# Nanobody recognition of a Sphingomonadaceae acetyl esterase/lipase

A surface that mixes nonpolar side chains, carboxylates and exposed backbone poses a chemical problem: a binder must cover the oily parts without stranding the polar groups it takes out of water. This site on a Sphingomonadaceae acetyl esterase/lipase presented such a mixture across loops, strands and a helix. All structures and binding outcomes here were computed, and none was measured.

Target sequence: MIVTSTAWAQTPSDNQHALIGPPQLHALPVTAPTLVEAYGPDPLQIGELRLPAGPGPFPVVMVIHGGCWTKGYETLAGTAPLASALTDKGVATWNIEYRQVGDTRGGWPGTFQDWGAALDHLRVLARTQPLDLKHVVTVGHSAGAHAALWLAARPRLPADSEVRGADPLKVSAAVAIDGPGDLRTLYGFDKDSRMRSRQCGTSTSAT

Starting nanobody: QVQLQESGGGLVQAGGSLRLSCAASGNIYSMAVAGWYRQAPGKEREFVAAINVLGGTNYADSVKGRFTISRDNAKNTVYLQMNSLKPEDTAVYYCASIAYGYWGQGTQVTVSS

The two are predicted to dock like this:
């Protein structure tokens, strides 16, 4: 009896599918950033600046990846294609990494402090780069959409808030891509200042 | 894509030292956050150390004070100096572009009693 099965030959092709993660994220066009800069001492406190052609000054889009703010879900590599495409349309992009839940000092307050510090670091970049800081937009994908919207509201936080920062950079607009539908519910505009998100399967009212 | 090549692994007695190197080529901007992970037989891959372009570092608790991560940006190379090695440090050590999820093929470190 001859058992001829192509099932034994499928393993090599299936192994390539098992390796789809980060390489698949990089299948879309990505341009090299103009520079990479740290906005803090933690290894994850970095961003990628992409400048379009021309002399500027350019309006700026800060790009914030999602992944439930949880280590292992998503990184700035996932938003690099979006940042590249926006840069091709004539805006500067600031695509950031940040500490997430599960990282050392990630979660509250570290994640929120990172979002604020990354945005405010545009002032440092503008000292040497042709950035128009009168026109700054935050754009977030998925759970990063919450960050984009929070950054627009950040200047309204009390001056003694540990996540506000001393001089929050003003945002002209915030854009949510596949983000929450009810911002009041997901922002948790209550006294706790804690962020809650239903999109990531977290407890809906535990805190 | 970035290509990562580890070197410097080998066999060493407990209490000894090794220095691992990771040479990066290709899209080296993806090495803005770089680091080392390790995998012992029968265990999951675990974090060892990370370093960013500014030199900010972070270490797993199990290696703090014994291991030092460093980088030479002119050579596009990341290093792991491993001192006071223990049998528990025996693993395949992987260099990583942490933010972009690229990995080297690994280098074996074996620490004998």
């Amino acid at each position: 009896m001859i058992v001829t099965s192509t099932a034994w030959a499928q393993t090599p092709s299936d192994n390539q599918h098992a390796l789809i993660g980060p390489p698949q994220l990089h299948a879309l066009p990505v341009t090299a950033p103009t520079l990479v800069e740290a906005y803090g001492p933690d290894p994850l406190q970095i961003g990628e600046l992409r400048l379009p052609a021309g002399p500027g000054p350019f309006p700026v889009v800060m790009v914030i990846h999602g992944g439930c703010w949880t280590k292992g879900y998503e990184t700035l590599a996932g938003t690099a294609p979006l940042a590249s495409a926006l840069t091709d349309k004539g805006v500067a992009t600031w695509n950031i990494e940040y500490r997430q839940v599960g990282d050392t000092r990630g979660g509250w307050p570290g994640t929120f402090q990172d979002w604020g510090a990354a945005l405010d670091h545009l002032r440092v970049l503008a000292r040497t780069q042709p950035l128009d800081l009168k026109h700054v937009v935050t754009v977030g994908h998925s759970a990063g959409a919450h960050a984009a919207l929070w950054l627009a509201a950040r200047p309204r936080l009390p001056a003694d808030s540990e996540v506000r920062g001393a001089d929050p950079l003003k945002v002209s607009a915030a854009v949510a891509i596949d983000g929450p539908g009810d911002l009041r519910t997901l922002y948790g505009f209550d006294k706790d200042s804690r962020m809650r998100s239903r999109q990531c399967g977290t407890s809906t009212s535990a805190t | 894509q970035v290509q990562l090549q580890e070197s410097g692994g080998g066999l060493v007695q407990a209490g000894g030292s090794l220095r691992l190197s990771c040479a990066a080529s290709g899209n080296i901007y993806s090495m803005a956050v770089a680091g080392w992970y390790r995998q012992a037989p029968g265990k999951e891959r675990e974090f060892v150390a990370a370093i960013n372009v500014l030199g900010g570092t972070n270490y797993a608790d199990s290696v703090k004070g014994r291991f030092t991560i460093s980088r030479d940006n002119a050579k596009n190379t990341v290093y792991l100096q491993m001192n006071s090695l223990k049998p528990e440090d025996t693993a395949v050590y992987y260099c990583a572009s942490i933010a972009y999820g690229y990995w080297g093929q690994g280098t074996q470190v074996t620490v004998s009693s």

Numbering runs sequentially along each chain, without an antibody scheme. Initially, the binder's CDR1 lay against target Ala32, Pro33 and Val36, its CDR2 around target Pro43, and its CDR3 against target Glu48 and Thr75 to Ala77. Each candidate carried replacements in the binder and was compared with the current lead, at first the starting nanobody.

## Isoleucine 51 to threonine, tyrosine 100 to tryptophan

Predicted binding was much weaker. In CDR3, Tyr100 had hydrogen-bonded to target Glu48 and packed against Leu76 and Ala77, whereas CDR2's Ile51 only grazed target Pro43. Tryptophan is bulkier and lacks the hydroxyl, but no reliable pose emerged to show which replacement mattered.

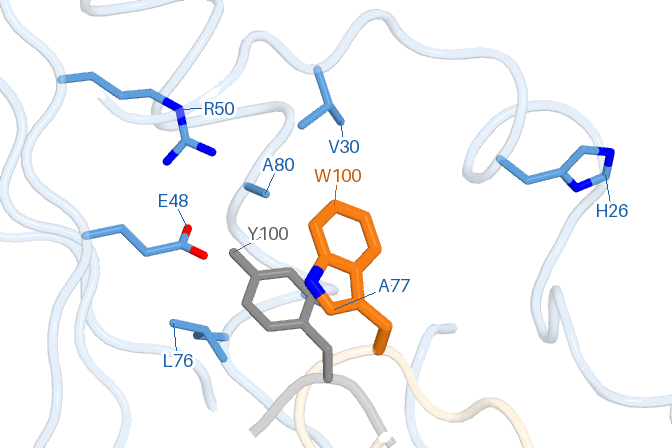
Tyrosine 100 to tryptophan near target Glu48, Leu76 and Ala77, with the old side chain gray, the new orange and the target blue. In every panel, a dashed line is a polar contact in that particular model; some don't hold up in repeat predictions, and the text doesn't count them.

## Glycine 56 to asparagine, alanine 99 to isoleucine

The pair was predicted to be beneficial and became the current lead. Where glycine had made little contact, CDR2's Asn56 hydrogen-bonded to the target's Gly40 backbone and packed against Pro41. In CDR3, Ile99 kept alanine's backbone hydrogen bond to target Thr75 and extended its packing from Leu76 to Thr75, Ala77 and Glu97, plausibly filling spare room.

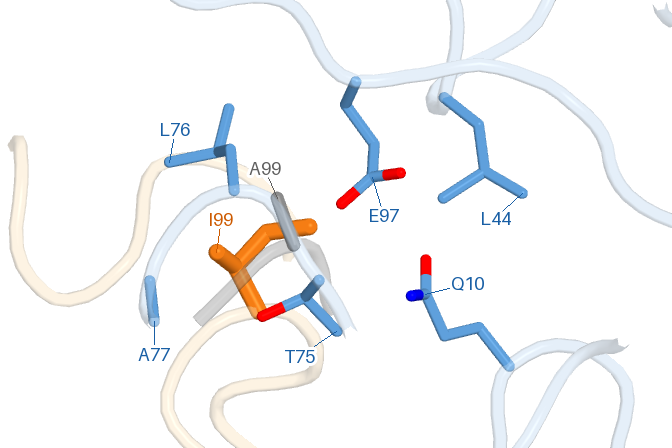
Alanine 99 to isoleucine beside target Thr75, Leu76, Ala77 and Glu97.

## Asparagine 56 to glycine, isoleucine 99 to leucine

The predicted effect was neutral, leaving the lead unchanged. The hydrogen bond to target Gly40 disappeared, while Leu99 kept the one to Thr75 and reached Ile46. Since this candidate differed from the start only at position 99, a larger aliphatic residue there appeared useful by itself.

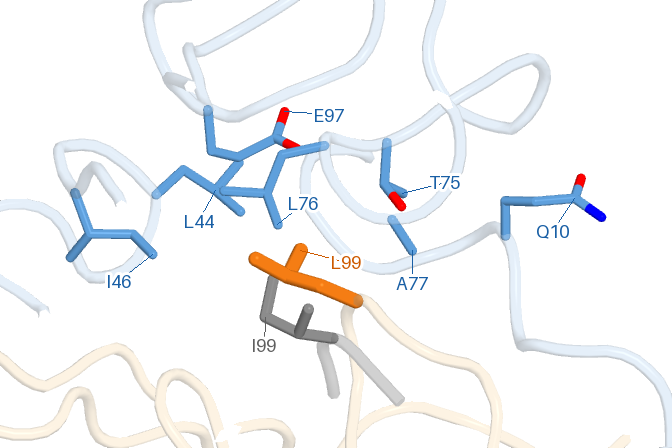
Isoleucine 99 to leucine near target Ile46, Thr75 and Leu76.

## Serine 30 to arginine, asparagine 58 to lysine

This candidate was a far better predicted binder and took over as lead. In CDR2, Asn58 had hydrogen-bonded to target Asp42 and Thr104; Lys58 formed a salt bridge with Asp42 and still packed against Pro43. Charge pairing was an attractive explanation, although the pose shifted and CDR1's position 30, lacking persistent contacts before or after, could also have contributed.

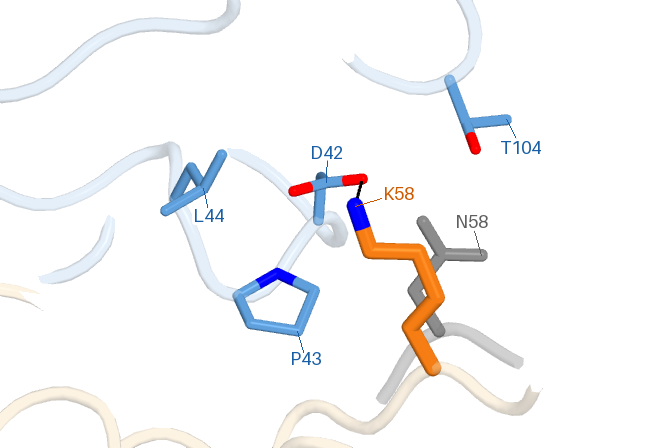
Asparagine 58 to lysine near target Asp42, Pro43 and Thr104.

## Tyrosine 29 to tryptophan, valine 33 to tyrosine

The calculation strongly disfavored these CDR1 replacements. Trp29 extended tyrosine's contact with target Ala32 and Pro33 to Val30 and Thr31. Tyr33 kept valine's contact with target Pro43 but exchanged Ile46 for Leu44, suggesting that the ring could not fit where valine had.

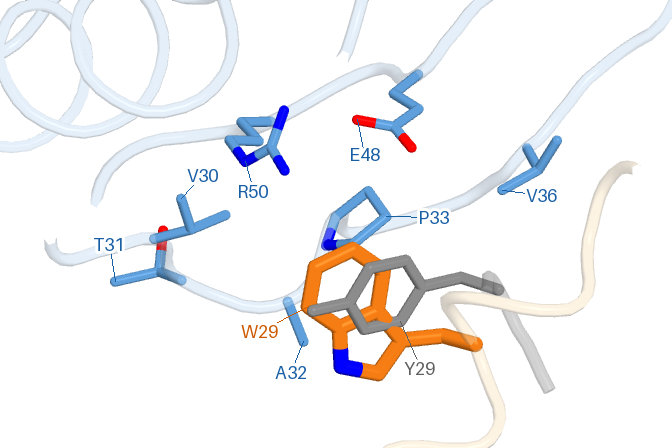
Tyrosine 29 to tryptophan beside target Val30, Thr31, Ala32 and Pro33.

## Tyrosine 29 to asparagine, lysine 58 to proline

The predicted effect was strongly negative, and no dependable pose was found. Asparagine removed the ring that had covered target Ala32 and Pro33. Proline removed the charge paired with target Asp42 and may also have strained the backbone.

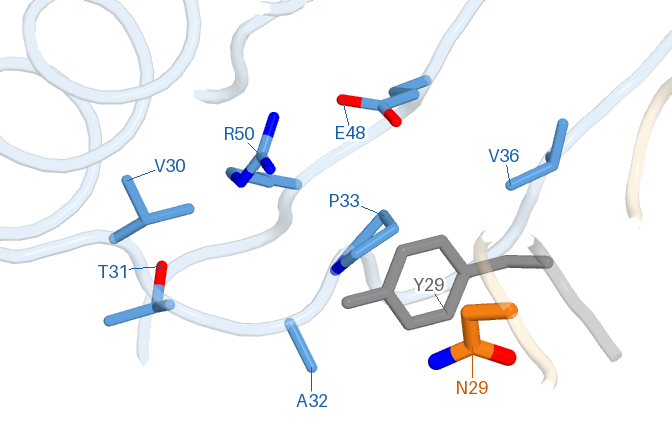
Tyrosine 29 to asparagine near target Ala32 and Pro33.

## Asparagine 56 to glycine, tyrosine 100 to histidine

Here predicted binding was far weaker. Gly56 again lost the hydrogen bond to target Gly40. His100 retained one to target Glu48 and touched Ala77, but lost Leu76 as the pose moved. Because Gly56 had been tolerated earlier, the smaller, more polar ring was the likelier cause.

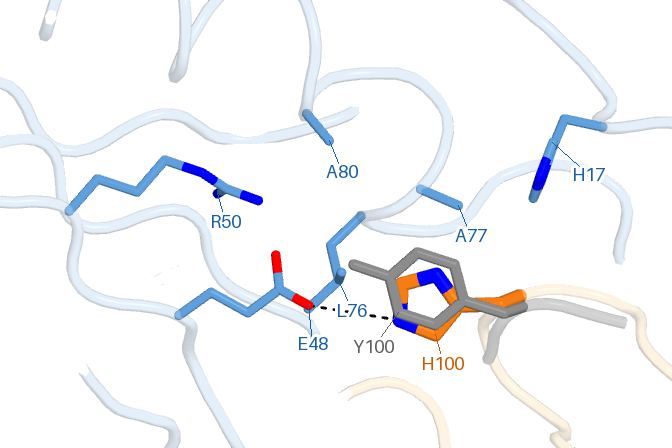
Tyrosine 100 to histidine near target Glu48, Leu76 and Ala77.

## Leucine 54 to threonine, tyrosine 100 to leucine

The result was a poorer predicted binder. In CDR2, Thr54 gave up leucine's packing against target Glu37 and Ala38. Leu100 could not hydrogen-bond to target Glu48, lost Leu76 and only brushed Ala77, suggesting that nonpolar character alone could not substitute for tyrosine.

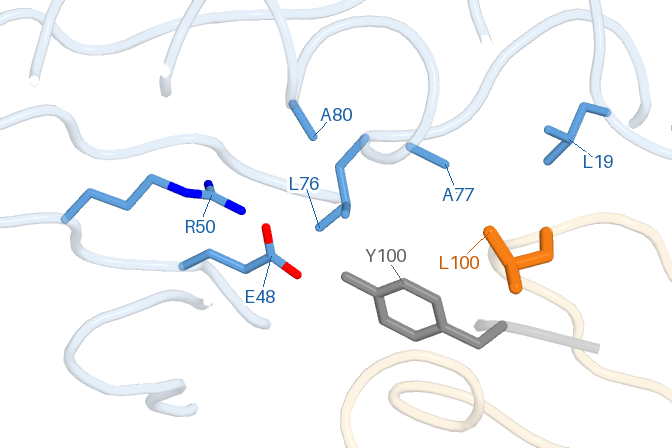
Tyrosine 100 to leucine near target Glu48, Leu76 and Ala77.

## Valine 33 to methionine, isoleucine 98 to threonine

These replacements were predicted to be strongly deleterious. Like tyrosine before it, Met33 traded target Ile46 for Leu44, and binder Asn52 lost its hydrogen bond to the target's Pro43 backbone. CDR3's position 98 had little contact either way, so a longer residue at 33 may have displaced the binder.

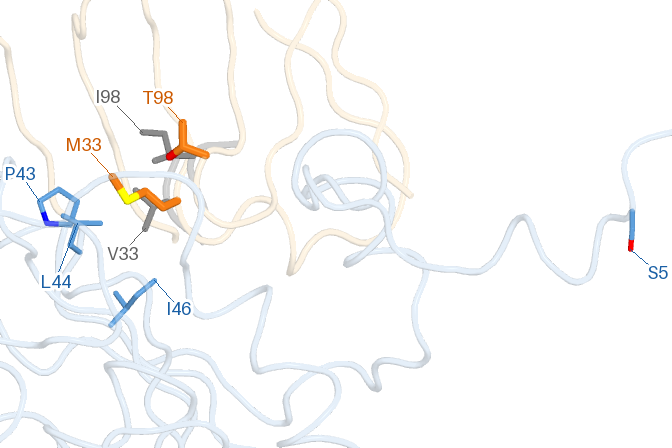
Valine 33 to methionine and isoleucine 98 to threonine, with target Pro43, Leu44 and Ile46.

## Tyrosine 29 to phenylalanine, isoleucine 98 to valine

The calculation disfavored this candidate. Phe29 still covered target Ala32 and Pro33 and added Val30, while position 98 remained without lasting contact. The pose shifted, but the contacts did not explain the decline.

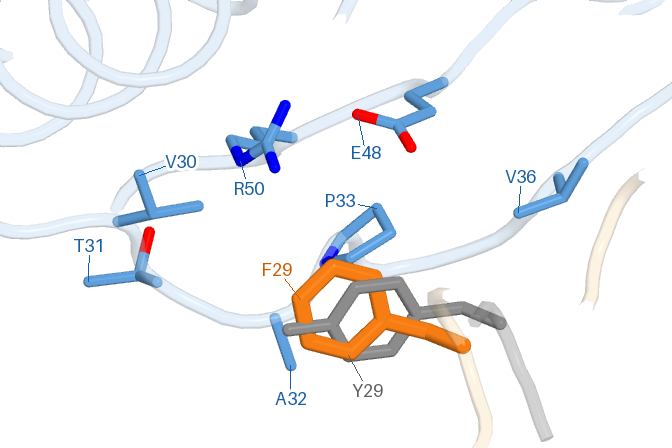
Tyrosine 29 to phenylalanine beside target Val30, Ala32 and Pro33.

## Tyrosine 29 to phenylalanine, arginine 30 to alanine

Predicted binding became much weaker. Phe29 preserved tyrosine's contacts, but binder Asn56 lost its hydrogen bond to target Gly40. The decline exceeded that of the previous Phe29 candidate, hinting that Arg30 helped indirectly, perhaps through charge or loop shape, despite having no stable partner.

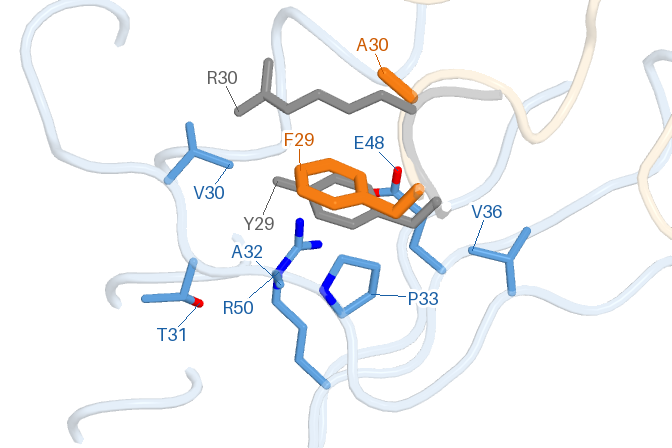
Tyrosine 29 to phenylalanine and arginine 30 to alanine, near target Ala32 and Pro33.

## Asparagine 52 to valine, isoleucine 99 to valine

This was a much poorer predicted binder, with no credible pose. CDR2's Asn52 had packed against target Pro43 and Ile46 while hydrogen-bonding to the Pro43 backbone, something a valine side chain cannot do. Val99 also offered less bulk toward target Leu76 and Glu97; either loss could have mattered.

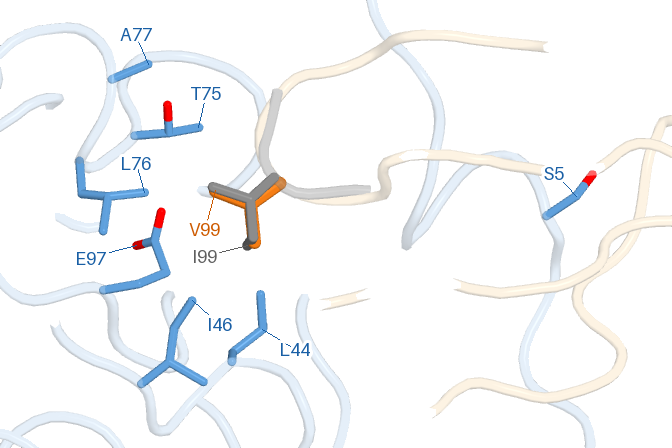
Isoleucine 99 to valine near target Thr75, Leu76 and Glu97.

## Tyrosine 29 to tryptophan, isoleucine 98 to valine

The combination was predicted to be neutral, and the lead stood. Trp29 again spanned target Val30 to Pro33, while Val98 made no regular contact. With Val98 present, tryptophan thus fared better than phenylalanine. Its tolerance here also implicated Tyr33 in the earlier Trp29 candidate's decline.

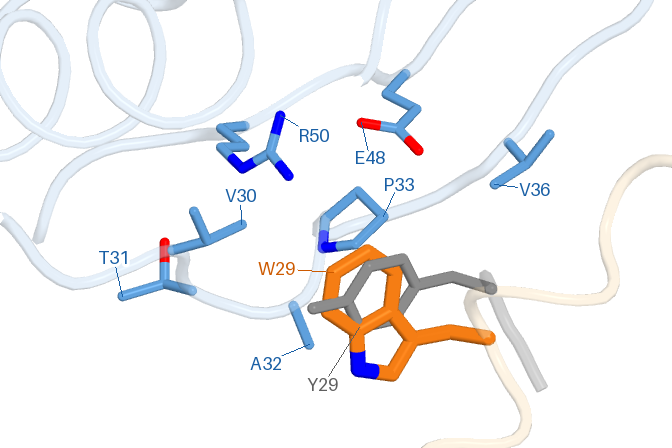
Tyrosine 29 to tryptophan beside target Val30, Thr31, Ala32 and Pro33.

## Leucine 54 to alanine, threonine 57 to valine

Predicted binding was stronger, and this candidate became the current lead. Ala54 surrendered leucine's packing against target Glu37 and Ala38, and CDR2's Val57, like threonine, only skimmed target Pro43. These contacts did not explain the gain, although the shifted pose let binder Tyr100 pack against target Glu48.

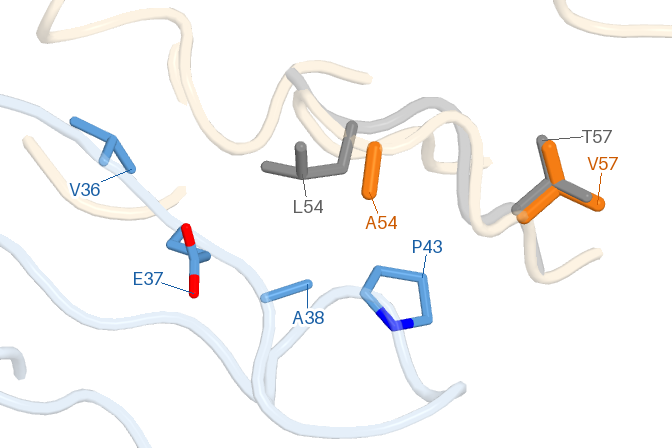
Leucine 54 to alanine and threonine 57 to valine, with target Glu37, Ala38 and Pro43.

## Valine 33 to tyrosine, asparagine 52 to leucine

The pair was heavily disfavored by the calculation, which produced no trustworthy pose. Both original residues had packed against target Pro43 and Ile46. The replacements added bulk and removed a hydrogen-bonding amide, probably crowding this shared patch.

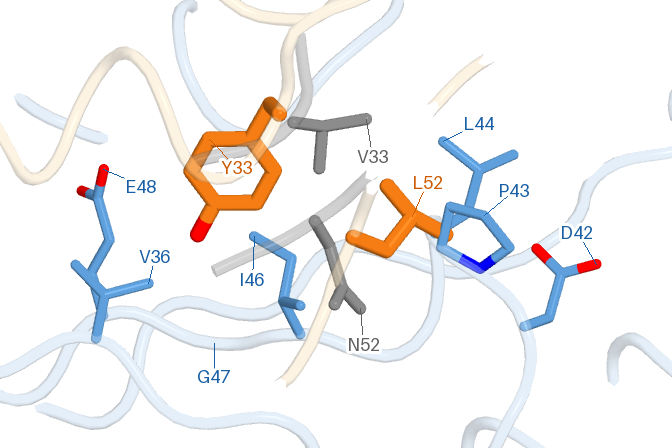
Valine 33 to tyrosine and asparagine 52 to leucine, laid onto the earlier design's pose beside target Pro43 and Ile46.

## Tyrosine 29 to methionine, alanine 50 to valine

The predicted effect was negative. Met29 kept target Pro33 but exchanged Ala32 for Leu35. In CDR2, Val50 retained alanine's contact with target Pro43 and added Trp8, while binder Val33 lost Pro43, possibly nudged away by the extra bulk.

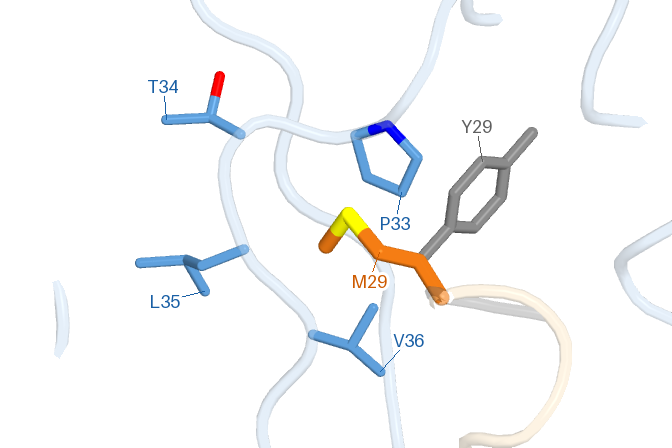
Tyrosine 29 to methionine near target Pro33 and Leu35, with the old binder laid onto the new pose.

## Tyrosine 29 to lysine, arginine 30 to tyrosine

This exchange was predicted to be highly deleterious. Lys29 touched target Pro33 but lost Ala32, and Tyr30 lacked even arginine's glancing contact with target Val30. A flexible, charged chain probably covered this nonpolar patch poorly, though losing Arg30 may also have contributed.

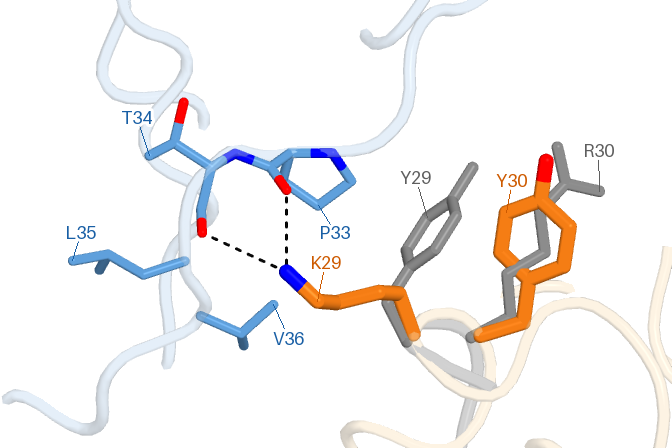
Tyrosine 29 to lysine and arginine 30 to tyrosine near target Pro33, with the old binder laid onto the new pose.

## The resulting nanobody

The best design carried Arg30, Ala54, Asn56, Val57, Lys58 and Ile99. It was a far better predicted binder than the start, with a confidently modelled interface.

Final sequence: QVQLQESGGGLVQAGGSLRLSCAASGNIYRMAVAGWYRQAPGKEREFVAAINVAGNVKYADSVKGRFTISRDNAKNTVYLQMNSLKPEDTAVYYCASIIYGYWGQGTQVTVSS

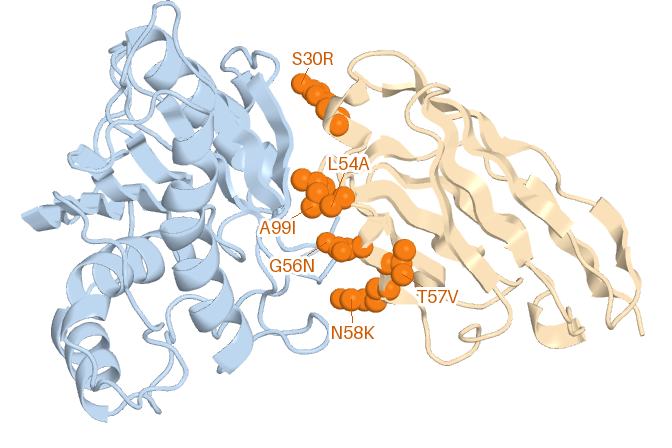
The whole final complex, with the target pale blue, the binder pale orange and side chains differing from the start as orange spheres.

## What the target asked of a binder

The predictions favored compact residues around target Pro43 and Ile46: binder Val33, Ala50 and Asn52, the last also hydrogen-bonding to the backbone. Alongside them, Lys58 paired with target Asp42, while Asn56 made a seemingly less essential bond to Gly40. Target Leu76 suited isoleucine or leucine at binder position 99, and Tyr100 combined packing there with a hydrogen bond to Glu48. Target Ala32 and Pro33 suited tyrosine or tryptophan at binder position 29. Arg30, Ala54 and Val57 accompanied gains without a clear direct role.

The calculations disfavored candidates that enlarged positions 33 or 50, put nonaromatic residues at 29, or replaced Arg30, Asn52, Lys58 or Tyr100, although paired replacements left individual contributions uncertain.